The starting design was a 63-residue minibinder that laid two helices against an SMI1/KNR4 family protein from Streptomyces niveus. Helix 1 ran mainly along acidic and glycine-rich loops, while helix 2 covered a largely aromatic patch. All structures and binding effects described here were computed rather than measured.

Target sequence: MEDAVWREIIAPWAEALDLGEPASESDVQAAEDRIGPFPQSLRELLMEFDGASDEYGTDIIWPAERIANDNVYFRTDESFSTLYTSFDSLLFFGDNGGGDQFAFTDSDTVVVWDHETDDRNRVTTSLRDYLVNCLESQGGDWHRE

Starting binder sequence: ERRRRRRERKLRKLRFRLERVEEFIRLIEERVRRGDFDRARIWFQFLMRELEKVEELIEELRE

Structure prediction before any mutation:
Amino acid sequence: MEDAVWREIIAPWAEALDLGEPASESDVQAAEDRIGPFPQSLRELLMEFDGASDEYGTDIIWPAERIANDNVYFRTDESFSTLYTSFDSLLFFGDNGGGDQFAFTDSDTVVVWDHETDDRNRVTTSLRDYLVNCLESQGGDWHRE
Amino acid sequence: ERRRRRRERKLRKLRFRLERVEEFIRLIEERVRRGDFDRARIWFQFLMRELEKVEELIEELRE
């Protein structure tokens, strides 16, 4: 059955969203081979749609290939290592369009990384809550509340 | 009718992204003026990603 849990969650907003084509399992595995395993929730989401941009053009979920490329870049680039504590324990997967990036920690917990202060603050305990907050806020900075 | 609505949504998103491009350029200029070239380089990467999405939207609108 092709019922899509994540597509059901976003359905109220779907007409305004830009969603990627579903990633194959091999697409996700290729990204995981580069940067480590994704949380199961993220794997499932990407195999329903490979990335999501909201009504305002904010990339709230990155495609699997971008997740791999950007996490490699964040972990290895000299400008990042000069300015910030290591990102090896984080898995970045989306952003707010203003320079702040969202990442998973060792679990399904989502943190926001503040590029000005290098703070890594917990904002939700699940990808589902992250996604719903993004969509309900309609471009707002829900994570600063 | 649907096609017109889809085109209007894409134009609105393109406008939002172009405004973000302008803001990122200002942030780069500020960092360069202060001599903070590491942060300027990071914002340049964010700008480049935004420009890629702008290009994609333009290609979709040409269709």

Each candidate was made by replacing binder residues in the template, the best design so far, which changed only when a candidate surpassed it.

The first candidate combined R17A, R49Y and K53Q. On helix 1, R17 had bonded to the target's G57 backbone and D59; on helix 2, R49 had paired with target D70 beside R66, and K53 had grazed target D59. The result was predicted to be a poorer binder. It could not be placed reliably, and no single replacement could be blamed.

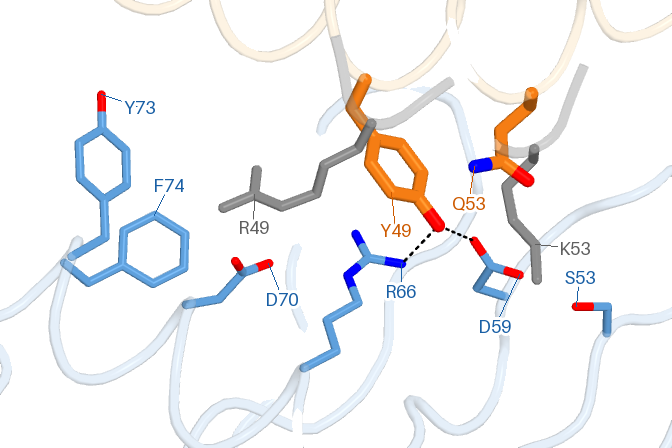
R49Y and K53Q near target D59, R66 and D70, with old side chains gray, new ones orange and target residues blue. Here and below, any dashes link polar atoms that lie close in one sampled model; the description keeps to bonds found in a majority of the models.

R9W and R20K altered two helix 1 arginines: R9 had paired with target E15, and R20 had hydrogen-bonded to target T58 and the backbones of Y56, G57 and G97. The computed verdict was impaired binding. No dependable arrangement emerged, possibly because two polar anchors were disturbed together.

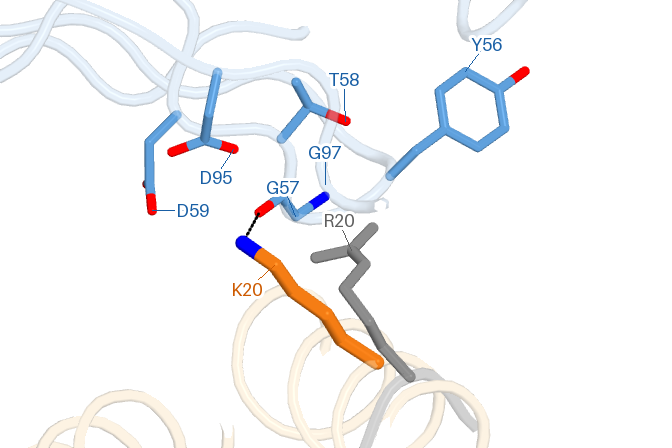
R20K beside target Y56, G57, T58 and G97.

Q45R replaced a helix 2 glutamine that lay against target Y73 and hydrogen-bonded to it. The variant was predicted to associate about as readily as the template. Arginine kept the packing without the bond, suggesting that the bond contributed little.

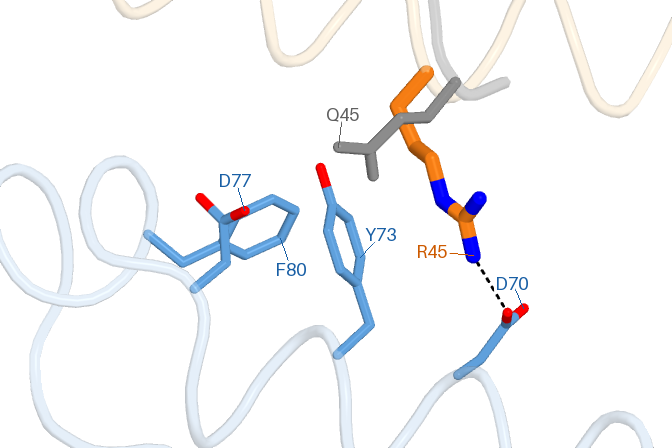
Q45R beside target Y73 and F80.

R17H changed only the arginine that reached target G57 and D59. Next to the template, this candidate was predicted to bind worse. Its placement was uncertain; a shorter, mostly neutral histidine probably could not maintain a salt bridge that this template relied on.

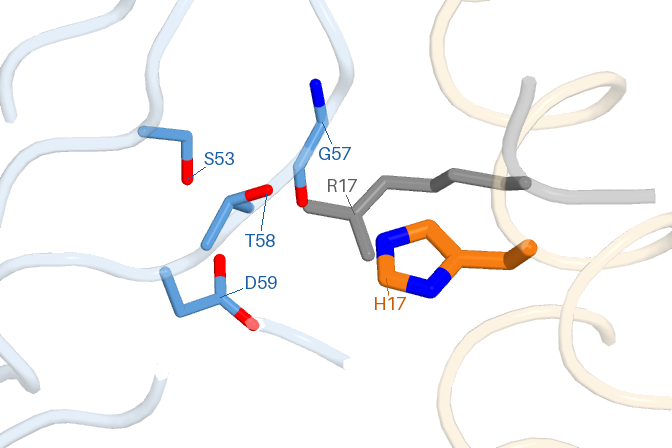
R17H near target G57 and D59.

R17N, F46E and K53H changed that same arginine, the helix 2 phenylalanine resting on target G99, and the lysine near target D59. The modelled interaction lost strength. No clear binding mode remained, and the cost of burying a carboxylate at position 46 was one possible cause.

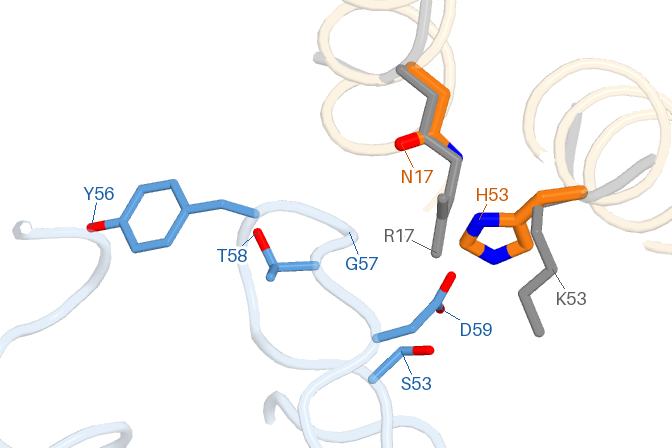
R17N and K53H near target G57 and D59, with the variant overlaid on the earlier design's pose.

F24L, R41M and R49F came next. Binder F24 had skimmed target G97, R41 had bonded to target Y73, S79 and D77, and R49 had paired with target D70. The predicted grip loosened. Without a trustworthy structure, the combined loss of two salt bridges was only a plausible explanation.

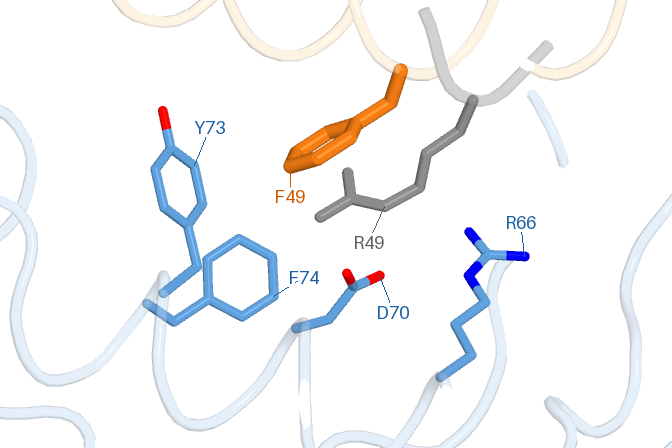
R49F among target R66, D70, Y73 and F74.

F16H and R39H put a histidine in each helix. F16 had leaned on target Y56, while R39 had touched target L83 and bonded to Y84 and the H115 backbone. The pair was predicted to leave a poorer binder. The complex was too uncertain for contacts to explain why.

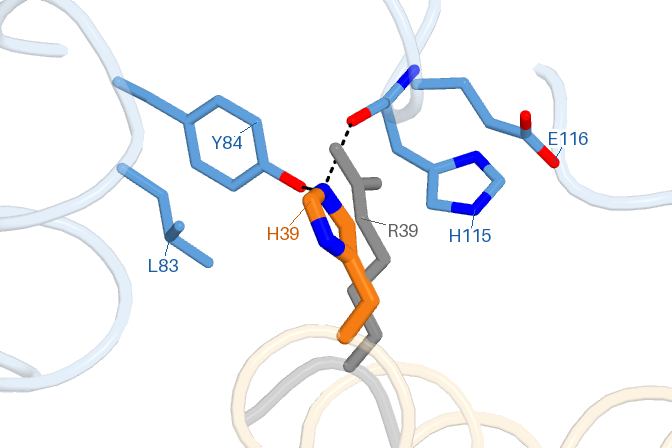
R39H near target L83, Y84 and H115.

R49Y alone removed the arginine lying between the target's attractive D70 and repulsive R66. The computed verdict was essentially no change. Tyrosine lay against target R66 and hydrogen-bonded to it, while binder F46 shifted from target G99 to F74. The new contacts and relieved repulsion may have offset the lost salt bridge.

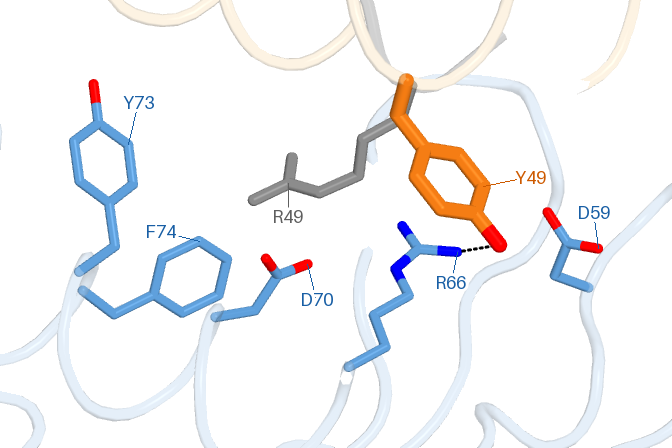
R49Y beside target R66, D70 and F74.

R31K and R49H replaced the arginines paired with target E116 and D70, respectively. This variant was expected to associate about as readily as the template. Lysine preserved the first salt bridge, and histidine engaged target R66 as tyrosine had, apparently another even exchange.

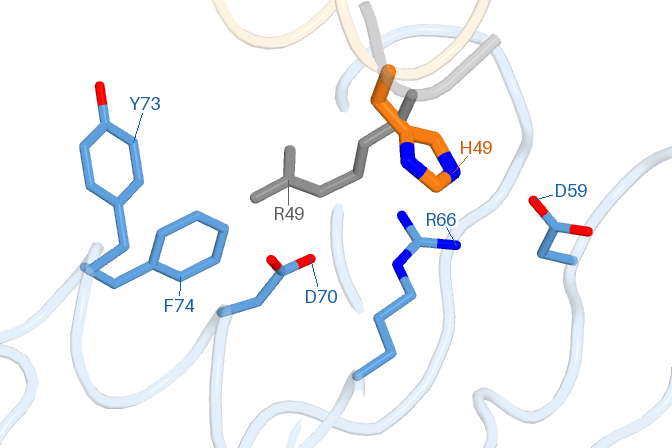
R49H beside target R66, D70 and F74.

R41S shortened the helix 2 side chain that bonded to target Y73, S79 and D77. The candidate was predicted to bind about equally well. Serine made no lasting contact, so those bonds seemed dispensable, perhaps because water could satisfy the same groups.

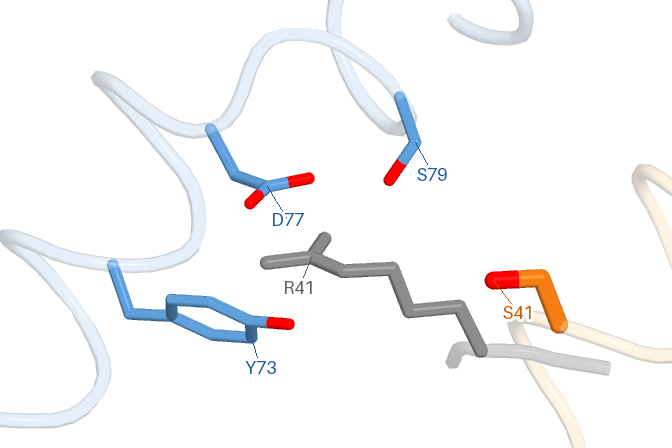
R41S near target Y73, D77 and S79.

R9L, R41S and R49S removed the binder's partners for target E15, D77 and D70. The modelled interaction weakened, and no reliable placement was found. Since R41S alone had been tolerated, the other replacements or the cumulative loss of positive charge against an acidic surface were likely responsible.

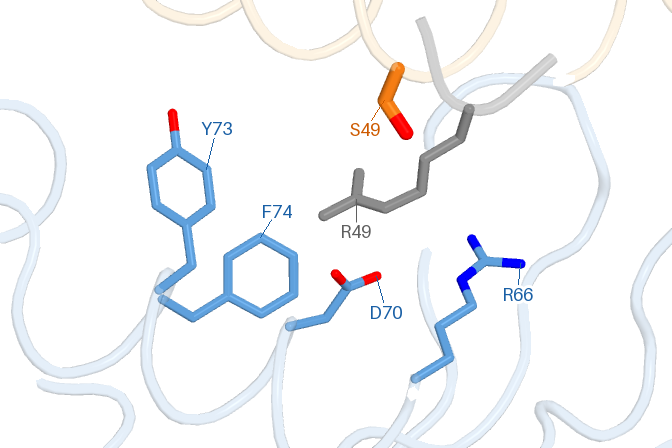
R49S near target R66 and D70.

K13V was combined with F16H and R39H. On helix 1, K13 had paired with target D18, bonded to the A16 backbone and touched E55; binder F16 had met target Y56, and R39 had met target L83, Y84 and H115. The result was predicted to be a better binder and became the template. V13, H16 and H39 kept only the packing against target E55, Y56 and L83, respectively. Because the histidines had fared worse without it, K13V made the difference in this background, although the contacts did not show why.

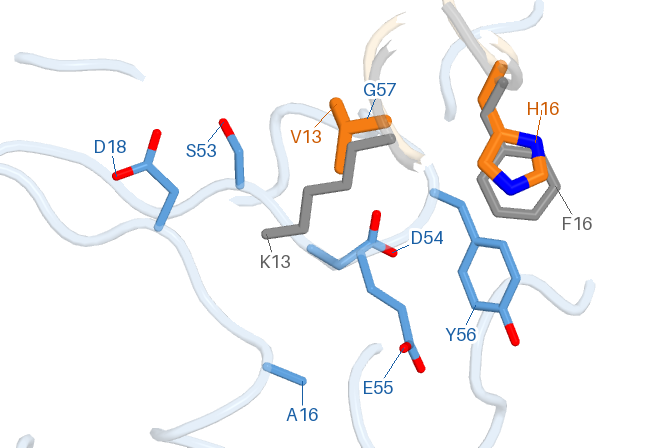
K13V and F16H beside target D18, E55 and Y56.

W43E replaced a helix 2 tryptophan that covered target G98, G99 and H115. The computed verdict was improvement, and the replacement was carried forward. Glutamate hydrogen-bonded to target H115 despite the like charge of nearby E116. Binder F24 gained contact with target G99, and binder R31 and H39 added contacts with target E116, suggesting that removing the bulky ring let both helices settle against these loops.

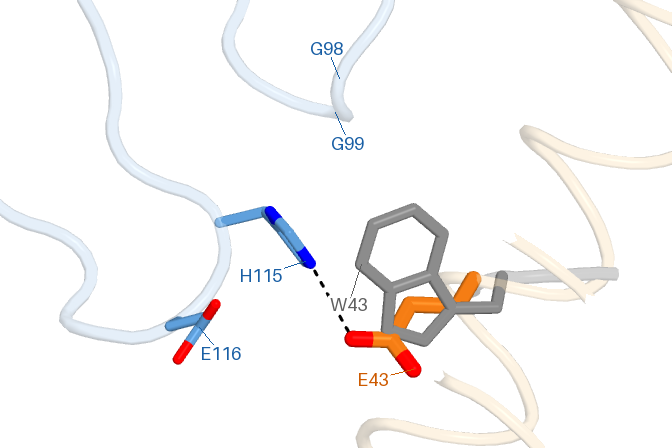
W43E beside target G98, G99, H115 and E116.

R17L, Q45S and K53R followed. R17 had held target G57 and D59, Q45 had engaged target Y73, and K53 by then sat near the like-charged target R66. The predicted grip neither tightened nor loosened appreciably. Leucine still touched target G57, serine bonded to target Y73 and touched F80, and R53 took over the salt bridge to target D59, possibly compensating for the loss of R17.

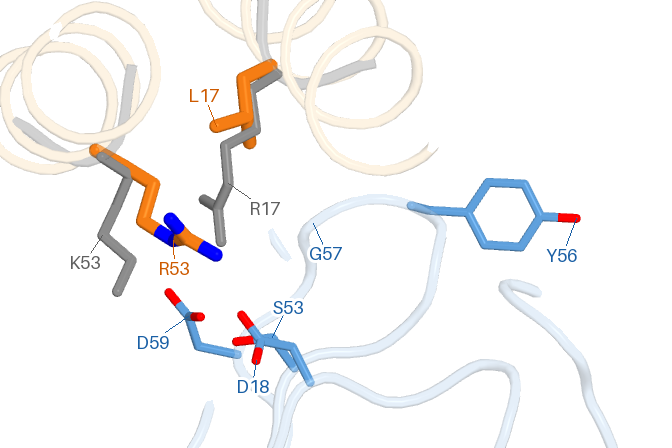
R17L and K53R near target G57 and D59.

L27K changed a helix 1 leucine that had no persistent target contact. The variant was predicted to associate about as readily as the template. Lysine bonded to the target's G98 backbone, but binder F46 lost contact with target Q101, and the effects may have cancelled.

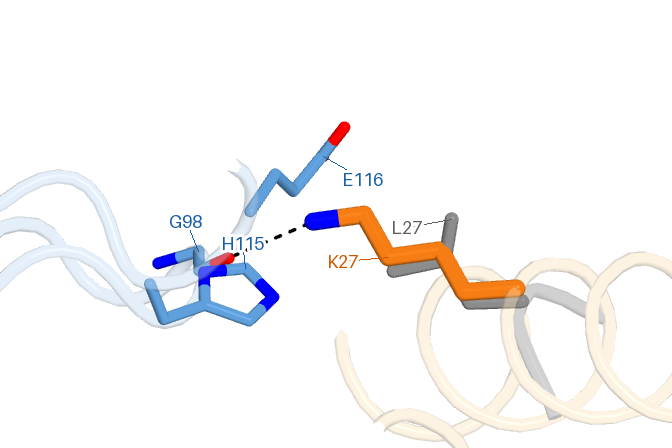
L27K near target G98 and E116.

R20L and R31Y replaced one arginine bonded to the target's Y56 and G57 backbones and another paired with target E116. The candidate was predicted to bind about equally well. Leucine retained packing against target G97, and tyrosine hydrogen-bonded to target E116. New contacts from binder R12 to target E55 and Y56 may have balanced the losses, which included the salt bridge made by binder R17.

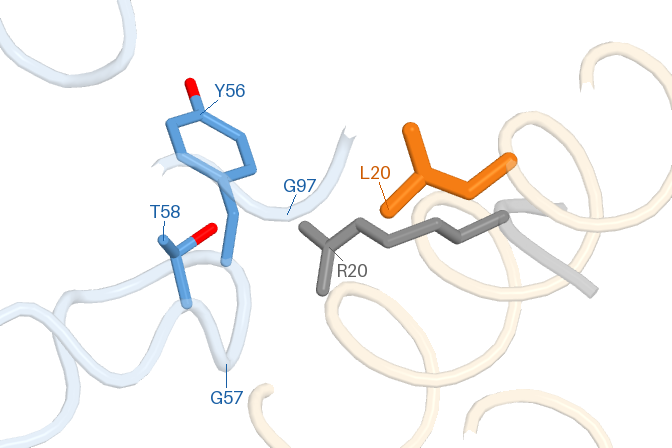
R20L beside target Y56, G57 and G97.

L27K was then paired with Q45I, changing the unengaged leucine and the glutamine bonded to target Y73. The modelled interaction gained strength, and both replacements entered the template. Isoleucine lay against target Y73 and F80, while K27 bonded to the target's G98 backbone and succeeded binder R31 as the partner of target E116. Binder R49 also reached target D95 and Q101. As L27K alone had been neutral, Q45I made the difference in its presence, probably because a branched hydrocarbon suited the aromatic patch.

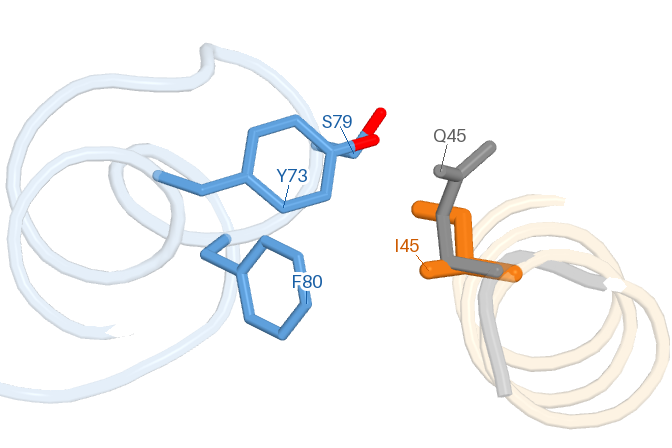
Q45I beside target Y73 and F80.

R9Q and R17H altered helix 1, where R9 by then touched target E55 and bonded to the A16 backbone, and R17 still held target G57 and D59. The predicted grip stayed about the same. Glutamine kept the backbone bond, histidine rested on target G57, and binder K53 picked up target D59. That substitute salt bridge, or firmer support elsewhere, may explain why R17H was tolerated here but not in the starting design.

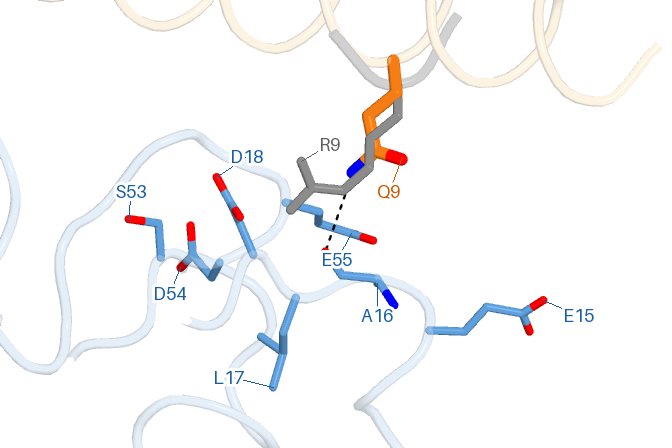
R9Q near target E15, A16 and E55.

The best design overall was the template formed by adding L27K and Q45I to K13V, F16H, R39H and W43E. It was predicted to bind far better than the starting design, with a confidently modelled interface.

Final binder sequence: ERRRRRRERKLRVLRHRLERVEEFIRKIEERVRRGDFDHARIEFIFLMRELEKVEELIEELRE

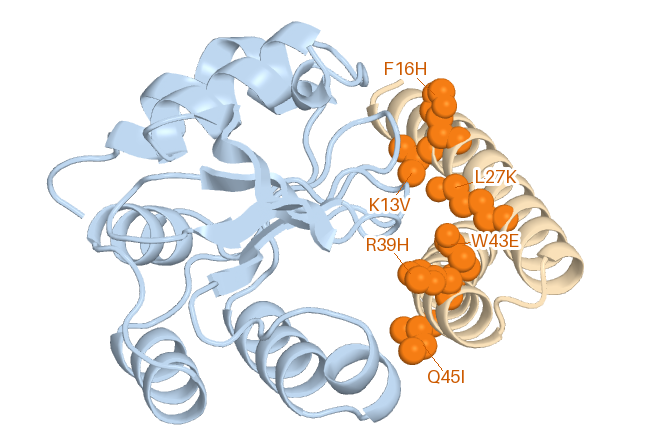
The final complex, with the target pale blue, the binder pale orange and side chains that differ from the start as orange spheres.

The predictions favored a nonpolar face on helix 2, with binder I42, I45 and F46 covering target Y73, F74, F80, L83, Y84 and W113. Beside it, they preferred glutamate over tryptophan at position 43, bonded to target H115. Valine at 13 was favored in combination with histidines at 16 and 39, all making packing contacts. Binder F24 lay on the target's glycine-rich loop, R20 bonded to loop backbone, and R17, K27 and R49 met target D59, E116 and the D70 and D95 pair, respectively. Position 41 tolerated serine, and position 49 accepted rings able to hydrogen-bond to target R66. The predictions argued against removing R17 without another partner for target D59 and, more tentatively because those replacements came in groups, against stripping several arginines without compensating contacts or placing a negative charge at position 46.